Student: Which surface does the binder cover on this target, the phosphate regulon transcriptional regulatory protein PhoB from Katanobacteria?

Target sequence, possibly a single domain: MANGRTILIIEDEAPAIFSISKALELSGYHVLQAFSAQEGARLALENHPDLIITDLVMPASSGMDVLKDLRRDIWGKNAKVIVFTNLSGDEHKANANKYQVDKYLIKTDTSLKDLTECVSQLLSDNDAKQP

Starting minibinder: MSEIDKIAEEFKGLSPDEQYEALKKLLEEAKKNGGVKYYLELFQKAGLNAKAAKKLYEIALEITEAYAERSKDKEPKLAAYDAYFKMGQAMKKR

Predicted complex (target, then binder):
Amino acid sequence: MANGRTILIIEDEAPAIFSISKALELSGYHVLQAFSAQEGARLALENHPDLIITDLVMPASSGMDVLKDLRRDIWGKNAKVIVFTNLSGDEHKANANKYQVDKYLIKTDTSLKDLTECVSQLLSDNDAKQP
Amino acid sequence: MSEIDKIAEEFKGLSPDEQYEALKKLLEEAKKNGGVKYYLELFQKAGLNAKAAKKLYEIALEITEAYAERSKDKEPKLAAYDAYFKMGQAMKKR
Repeated sequence: MANGRTILIIEDEAPAIFSISKALELSGYHVLQAFSAQEGARLALENHPDLIITDLVMPASSGMDVLKDLRRDIWGKNAKVIVFTNLSGDEHKANANKYQVDKYLIKTDTSLKDLTECVSQLLSDNDAKQP
Repeated sequence: MSEIDKIAEEFKGLSPDEQYEALKKLLEEAKKNGGVKYYLELFQKAGLNAKAAKKLYEIALEITEAYAERSKDKEPKLAAYDAYFKMGQAMKKR
């Protein structure tokens, strides 16, 4: 009830986007869904969600392109981002971090409880990027 | 004649109460046997194709939603959606 926050989820796989969305809705967030990187970038720049959760691996596109497009936008420079992906390895994490992601989480290592707690912490700290 | 098709046919023949108990039993077996691994073994033993895999996702979703709707507390609901999430991740890597 007290959560007026909006979270955008960019994920092409229906079981994943559905279950992640339900977990966040249980915590009181409003959830926007994008099933592709292009749709995700558009919804982010149009709606200015409080947090973006994006996968990196999508069949026709890359989540890195979302990050790149986001950081080129004047609003998107400071948007909060969680990368939530199975793409592991230090080089992939380093590449994503060039675009100032707030968290890089591996789906196989992260429960939905862990994810919702991470989201709560990021949104409760009142990001310093918004002075 | 896949095992998933048998489950679907048995499900259709049950009363609403029987359907709920059968689905709850399937979810409990999935959780007890490592959840995700059980579904993977079921797919592998049954020789499932993409259509059969879709039926399993639909059944698992129905189990998840029924369990979540009956629960009053957030933790059991979240655990149910987490189980469904884990199942989807395991199937992705087949």

Tutor: It covers the target's helical stretch from P15 to L26 and a neighboring patch from K107 to K113, mostly with its fifth helix, helped by its fourth. All structures and outcomes here are model predictions, not experimental findings.

Student: What does L61N+F85M do to the binder? L61 rests on target F18, and F85 on target A16, I20, F84, K107 and L112.

Tutor: The design ranks worse, with no reliable binding pose. Both mutations alter hydrophobic contacts, so either could be responsible.

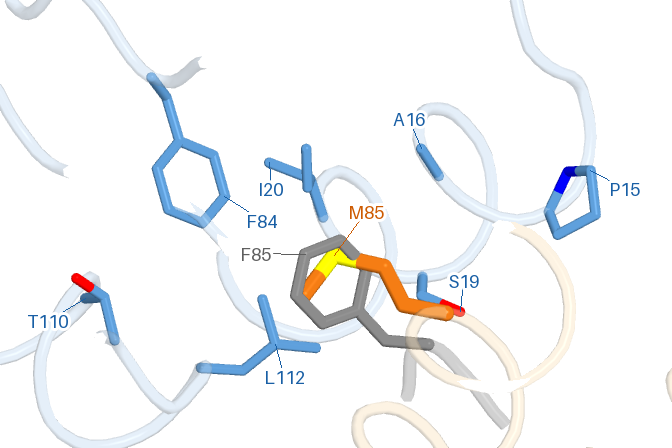
F85M near target A16, I20 and L112, with the old side chain gray, the new one orange and target residues blue. Dashes in these pictures mark polar contacts in a single prediction; only those that persist from model to model count as bonds in the text.

Student: And K92G? That lysine lies against target E13, close to the like charge of target K107.

Tutor: It is predicted to be tolerated, ranking about level, and the parent sequence stays. Glycine makes no lasting contact; perhaps the lost attraction and relieved repulsion cancel.

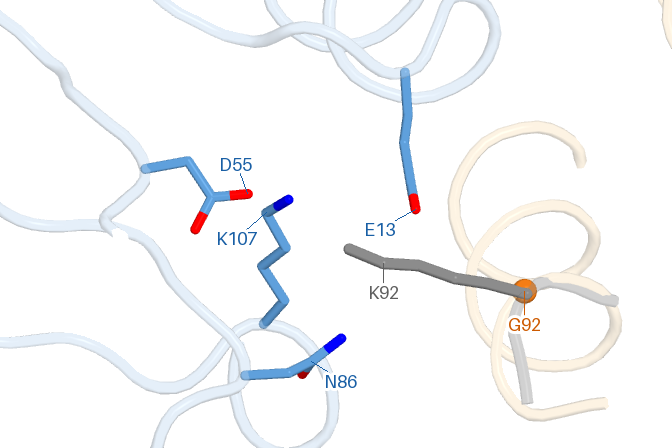
K92G beside target E13, N86 and K107.

Student: What about K74W+K77F+F85Y+K92F? K74 and K77 touch target L26, F85 sits in its largely hydrophobic pocket, and K92 meets target E13.

Tutor: Predicted affinity falls sharply, and the binder cannot be placed confidently. Three new rings or a buried hydroxyl might fit poorly, but their effects are inseparable.

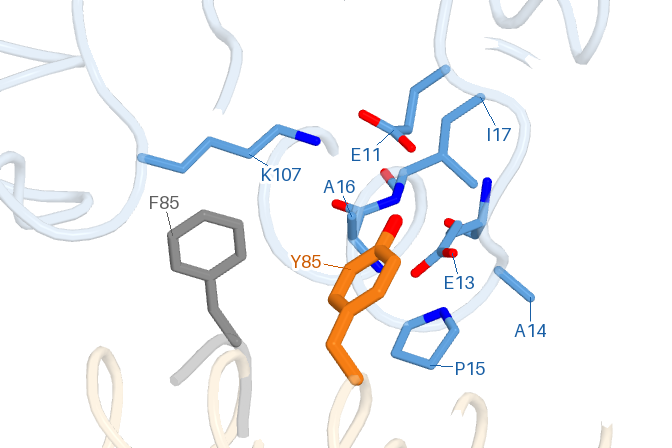
F85Y, overlaid on the earlier design's pose, near target E13, A16 and K107.

Student: How does F85W+K86E fare? Beside the pocket residue F85, K86 only grazes target T110 and S111.

Tutor: It is inferior by the score, and its pose is uncertain. Tryptophan may not suit a pocket that fits phenylalanine, though the charge reversal could also matter.

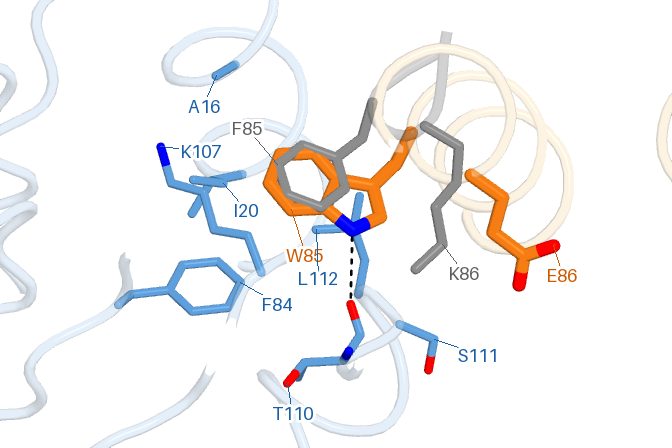
F85W+K86E near target I20, T110, S111 and L112.

Student: Y81 lies across target F18, K22 and L26. What happens with Y81H?

Tutor: This mutation alone is predicted to be damaging, leaving no dependable pose. The smaller, more polar ring probably matches that surface less well.

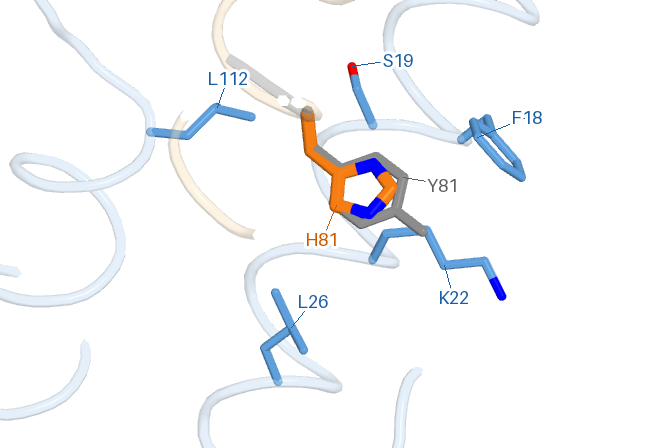
Y81H beside target F18, K22 and L26.

Student: G88 has no stable contact with the target. What does G88Y do?

Tutor: The ranking is essentially unchanged, so glycine stays. The tyrosine hydrogen-bonds to target E13 and packs against it and P15, while binder F85 gains target S19. Extra contacts need not raise predicted affinity.

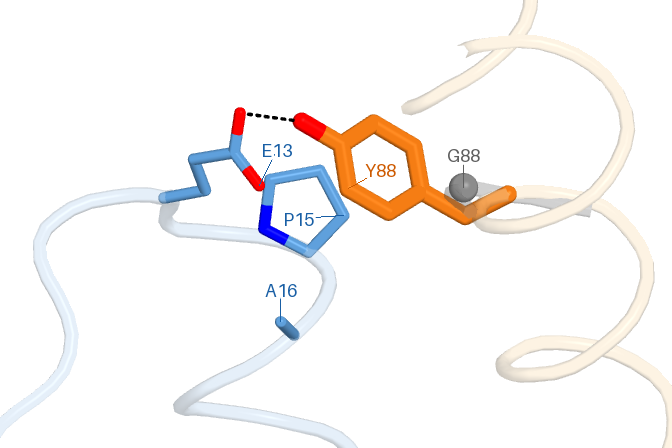
G88Y near target E13, P15 and A16.

Student: And K86A+Q89D? K86 skims target T110 and S111; Q89 hydrogen-bonds to target N86 and leans on K107.

Tutor: That ranks worse, without a convincing pose. Aspartate may be too short for glutamine's hydrogen bond, although K86A could contribute.

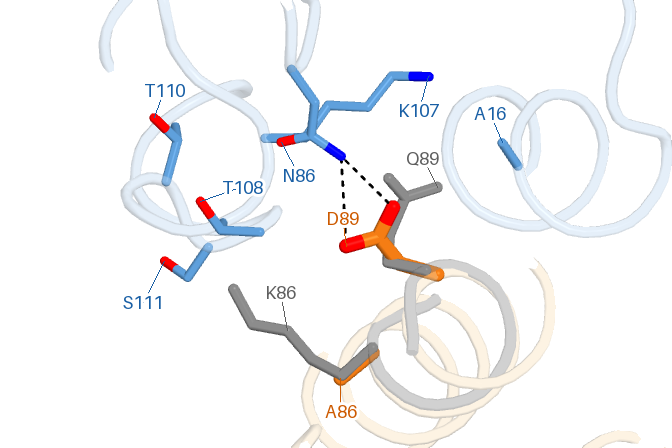
K86A+Q89D near target N86, K107 and S111.

Student: What about Q89Y alone, replacing that same partner of target N86 and K107?

Tutor: Predicted affinity falls, and no clear pose emerges. With the aspartate result, this suggests that the site prefers glutamine's reach and flexible amide.

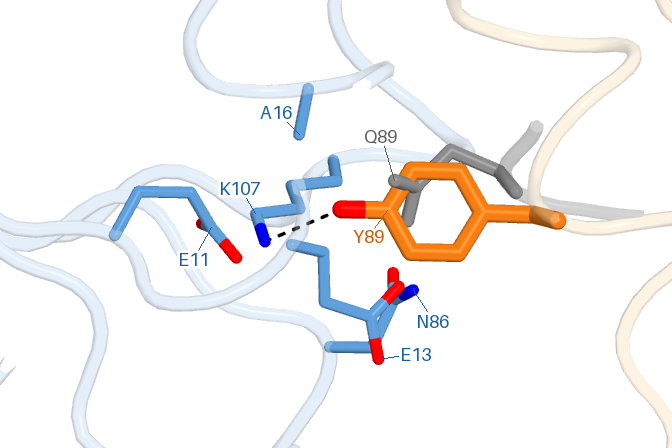
Q89Y beside target N86 and K107.

Student: On the fourth helix, Y57 touches target P15 and L61 touches target F18. How does Y57I+L61Q do?

Tutor: It is predicted to be advantageous and becomes the parent sequence. I57 and Q61 keep the same partners, so the contacts do not explain the gain, and neither mutation can take sole credit.

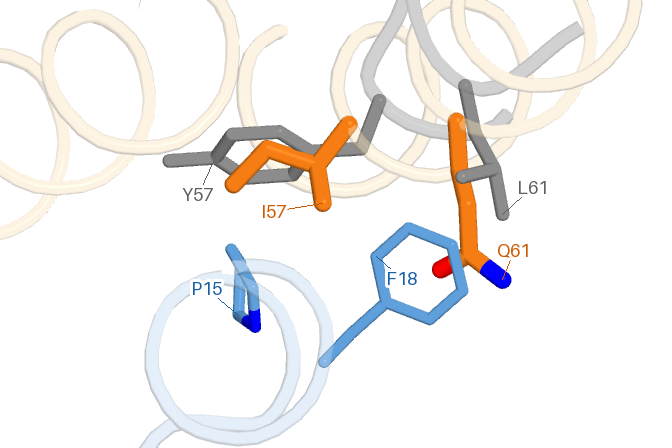
Y57I+L61Q against target P15 and F18.

Student: What of A46L+A52K+A53S+Y84F? The alanines make no regular target contact, while Y84 now rests on target P15 and F18.

Tutor: This design is superior by the score, and all four mutations carry forward. Binder F84 keeps both contacts, and the others remain off the interface. Dropping a hydroxyl may suit that nonpolar patch, but the distant changes could matter as much.

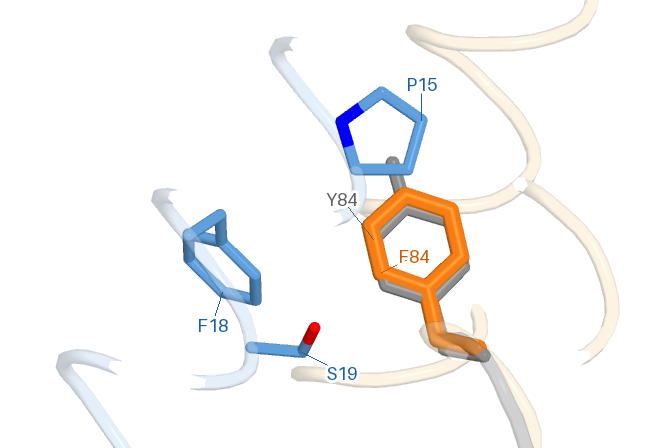
Y84F near target P15, F18 and S19.

Student: Q61 sits against target F18. What happens with Q61F?

Tutor: It ranks worse, so glutamine remains. The ring touches target F18 and K22, while binder E65 leaves F18 for a salt bridge with K22. Binder K74 gains a hydrogen bond to target S27, and E75 a salt bridge to target K113. The bulkier side chain may shift the helices into a less favorable fit.

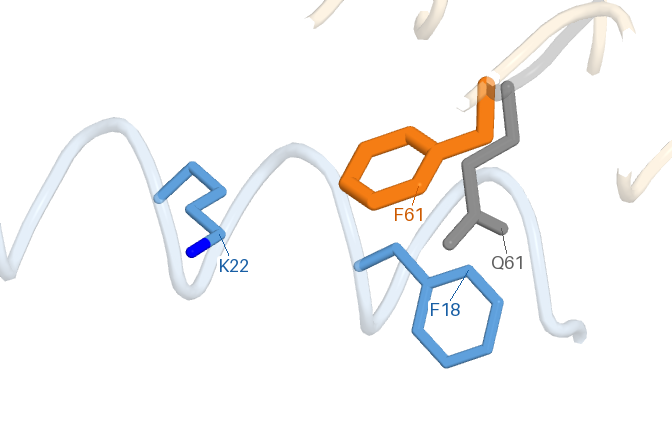
Q61F beside target F18 and K22.

Student: And Y67L? This fourth-helix tyrosine has no persistent target contact.

Tutor: Predicted affinity rises greatly, making this the new parent sequence. Leucine makes no steady contact either. It might improve the binder's own packing, but the interface offers no explanation.

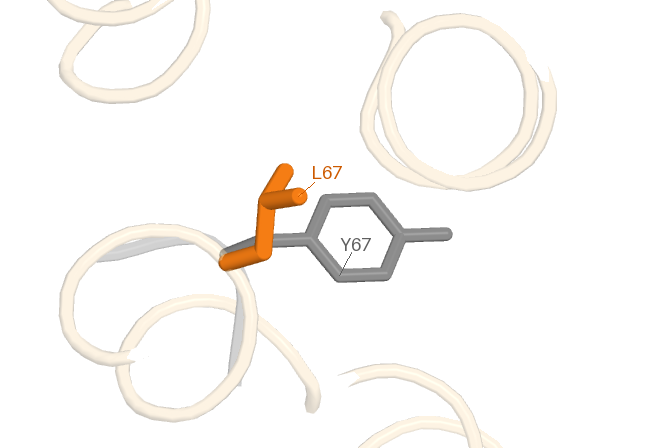
Y67L, with no target residue near enough to draw.

Student: How about E65D+K74R+D82R+K86D? E65 touches target F18, K74 touches target L26, D82 packs on target L112 and hydrogen-bonds to its backbone, and K86 brushes target S111.

Tutor: The set is predicted to be severely damaging. R82 bonds instead to the target backbone at K107 and T110, and R74 to target S27 and T116. D65 only grazes the target, and D86 loses touch. Despite gains elsewhere, binder L78 and F85 lose target L112, and I57 loses target P15. New polar bonds apparently cannot replace that packing.

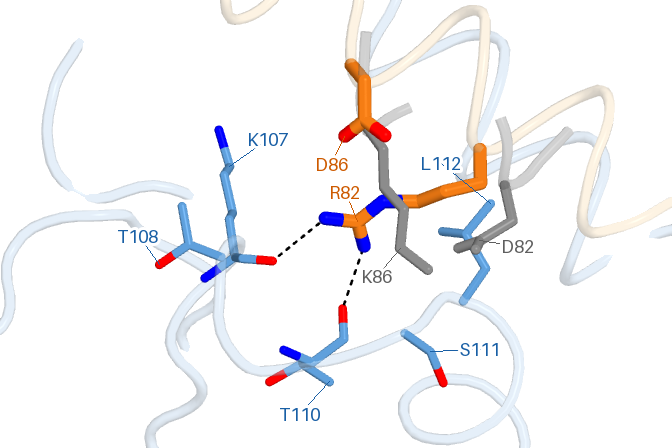
D82R+K86D near target K107, T110 and L112.

Student: What does L78M+D82L+F84I+K93Y do? L78 contacts target A23, L112 and K113, and D82 bonds to L112's backbone. Binder F84 covers target P15 and F18, and K93 just reaches target T108.

Tutor: It ranks far worse. M78 meets target A23 and L26, L82 meets target S111, and I84 meets target F18 and S19, while Y93 hydrogen-bonds to target N86. Leucine's side chain cannot form aspartate's hydrogen bond, and positions 78 and 82 both let go of target L112, a plausible cause.

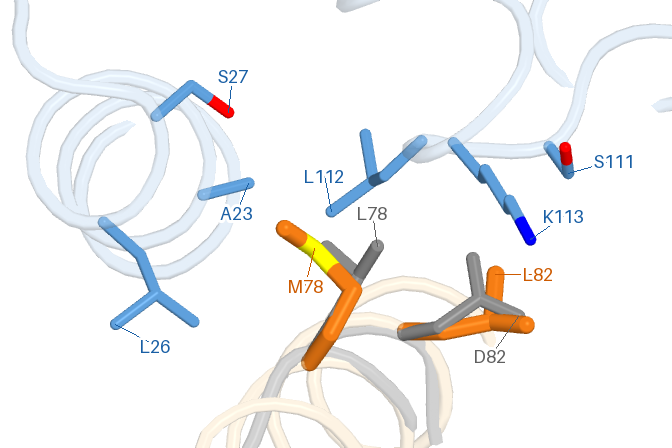
L78M+D82L near target A23, L26, S111 and L112.

Student: And Y81W+D82R? Y81 now packs on target S19 and K22, with a backbone hydrogen bond to S19, and D82 holds the backbone of target L112.

Tutor: Predicted affinity falls steeply. W81 keeps those contacts and adds target F18, but R82 touches L112 without bonding to it. Binder L78 loses target L112 and K113, and E65 loses target F18. Arginine cannot accept a hydrogen bond as aspartate does, which may matter, though tryptophan's bulk could too.

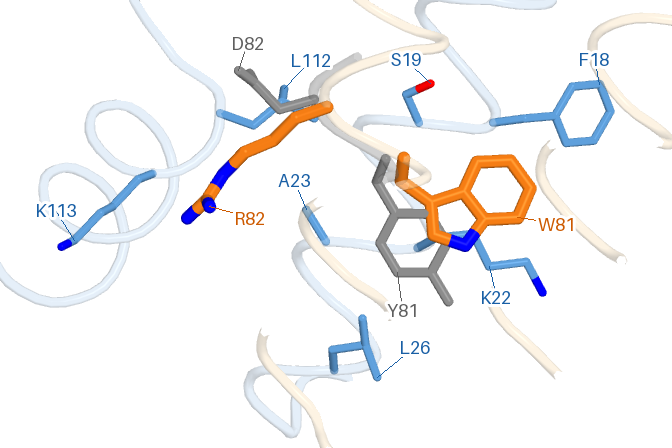
Y81W+D82R near target F18, S19, K22 and L112.

Student: What about E65L+Y81H+F84Y+F85Q? Binder E65 and F84 share target F18, Y81 covers target S19 and K22, and F85 fills the pocket by target I20 and L112.

Tutor: It is far inferior by the score, with no trustworthy pose. Y81H already ranks worse alone, and a polar amide in the pocket probably adds to the cost.

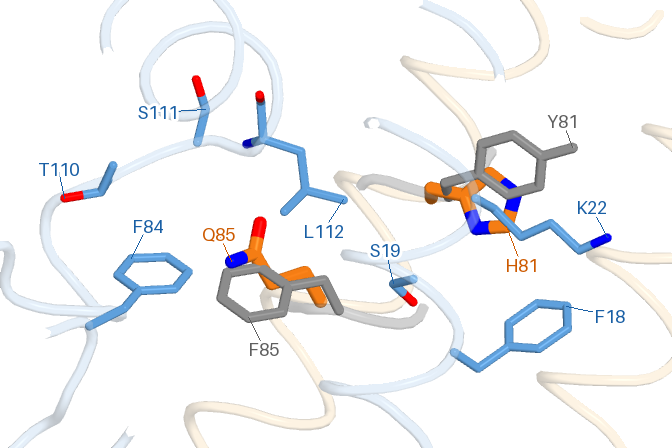
Y81H+F85Q, overlaid on the earlier design's pose, near target F18, S19 and L112.

Student: And I57M+Y81G+F84V+G88D? Binder I57 and F84 rest on target P15, which G88 barely reaches, and Y81 lies on target S19 and K22.

Tutor: This ranks much worse, and the binder's placement is unresolved. Removing two rings likely strips away packing, and D88 could be repelled by target E13.

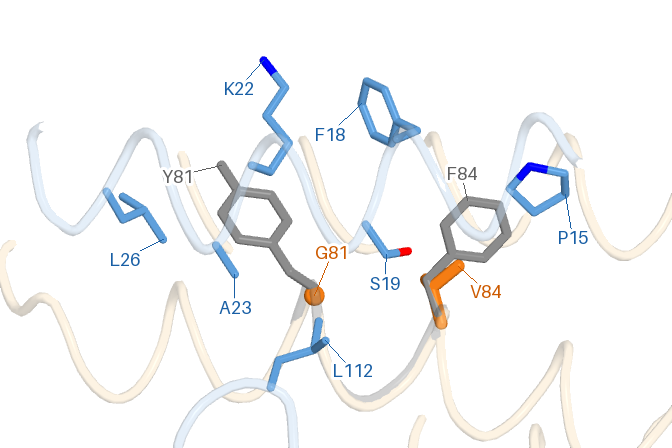
Y81G+F84V near target P15, F18, S19 and K22.

Student: Which design is best overall?

Tutor: The one carrying A46L+A52K+A53S+Y57I+L61Q+Y67L+Y84F, which ranks far better than the start and has a confidently predicted interface.

Its sequence: MSEIDKIAEEFKGLSPDEQYEALKKLLEEAKKNGGVKYYLELFQKLGLNAKKSKKLIEIAQEITEALAERSKDKEPKLAAYDAFFKMGQAMKKR

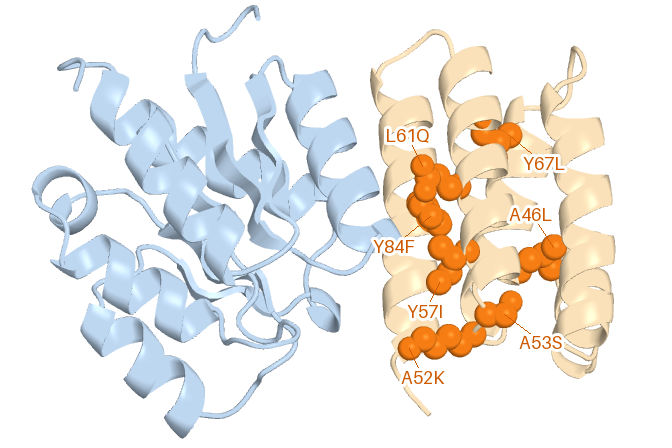
The final complex, with the target pale blue, the binder pale orange and side chains that differ from the start as orange spheres.

Student: So what does this target want from a binder?

Tutor: The predictions favor a fifth helix with F85 in the hydrophobic pocket, Y81 along target S19 and K22, and L78 against target A23 and L112. They also favor two polar anchors: D82 for the backbone of target L112 and Q89 for target N86. Of these five positions, only 81 and 89 are changed alone, so the rest are less certain.

Over target P15 and F18, the best design uses binder I57, Q61 and F84, and away from the interface it benefits from L67. Binder positions 88 and 92 each tolerate a substitution. The predictions argue against histidine at 81, aromatic rings at 61 or 89, and trading the grip on target L112 for new contacts elsewhere.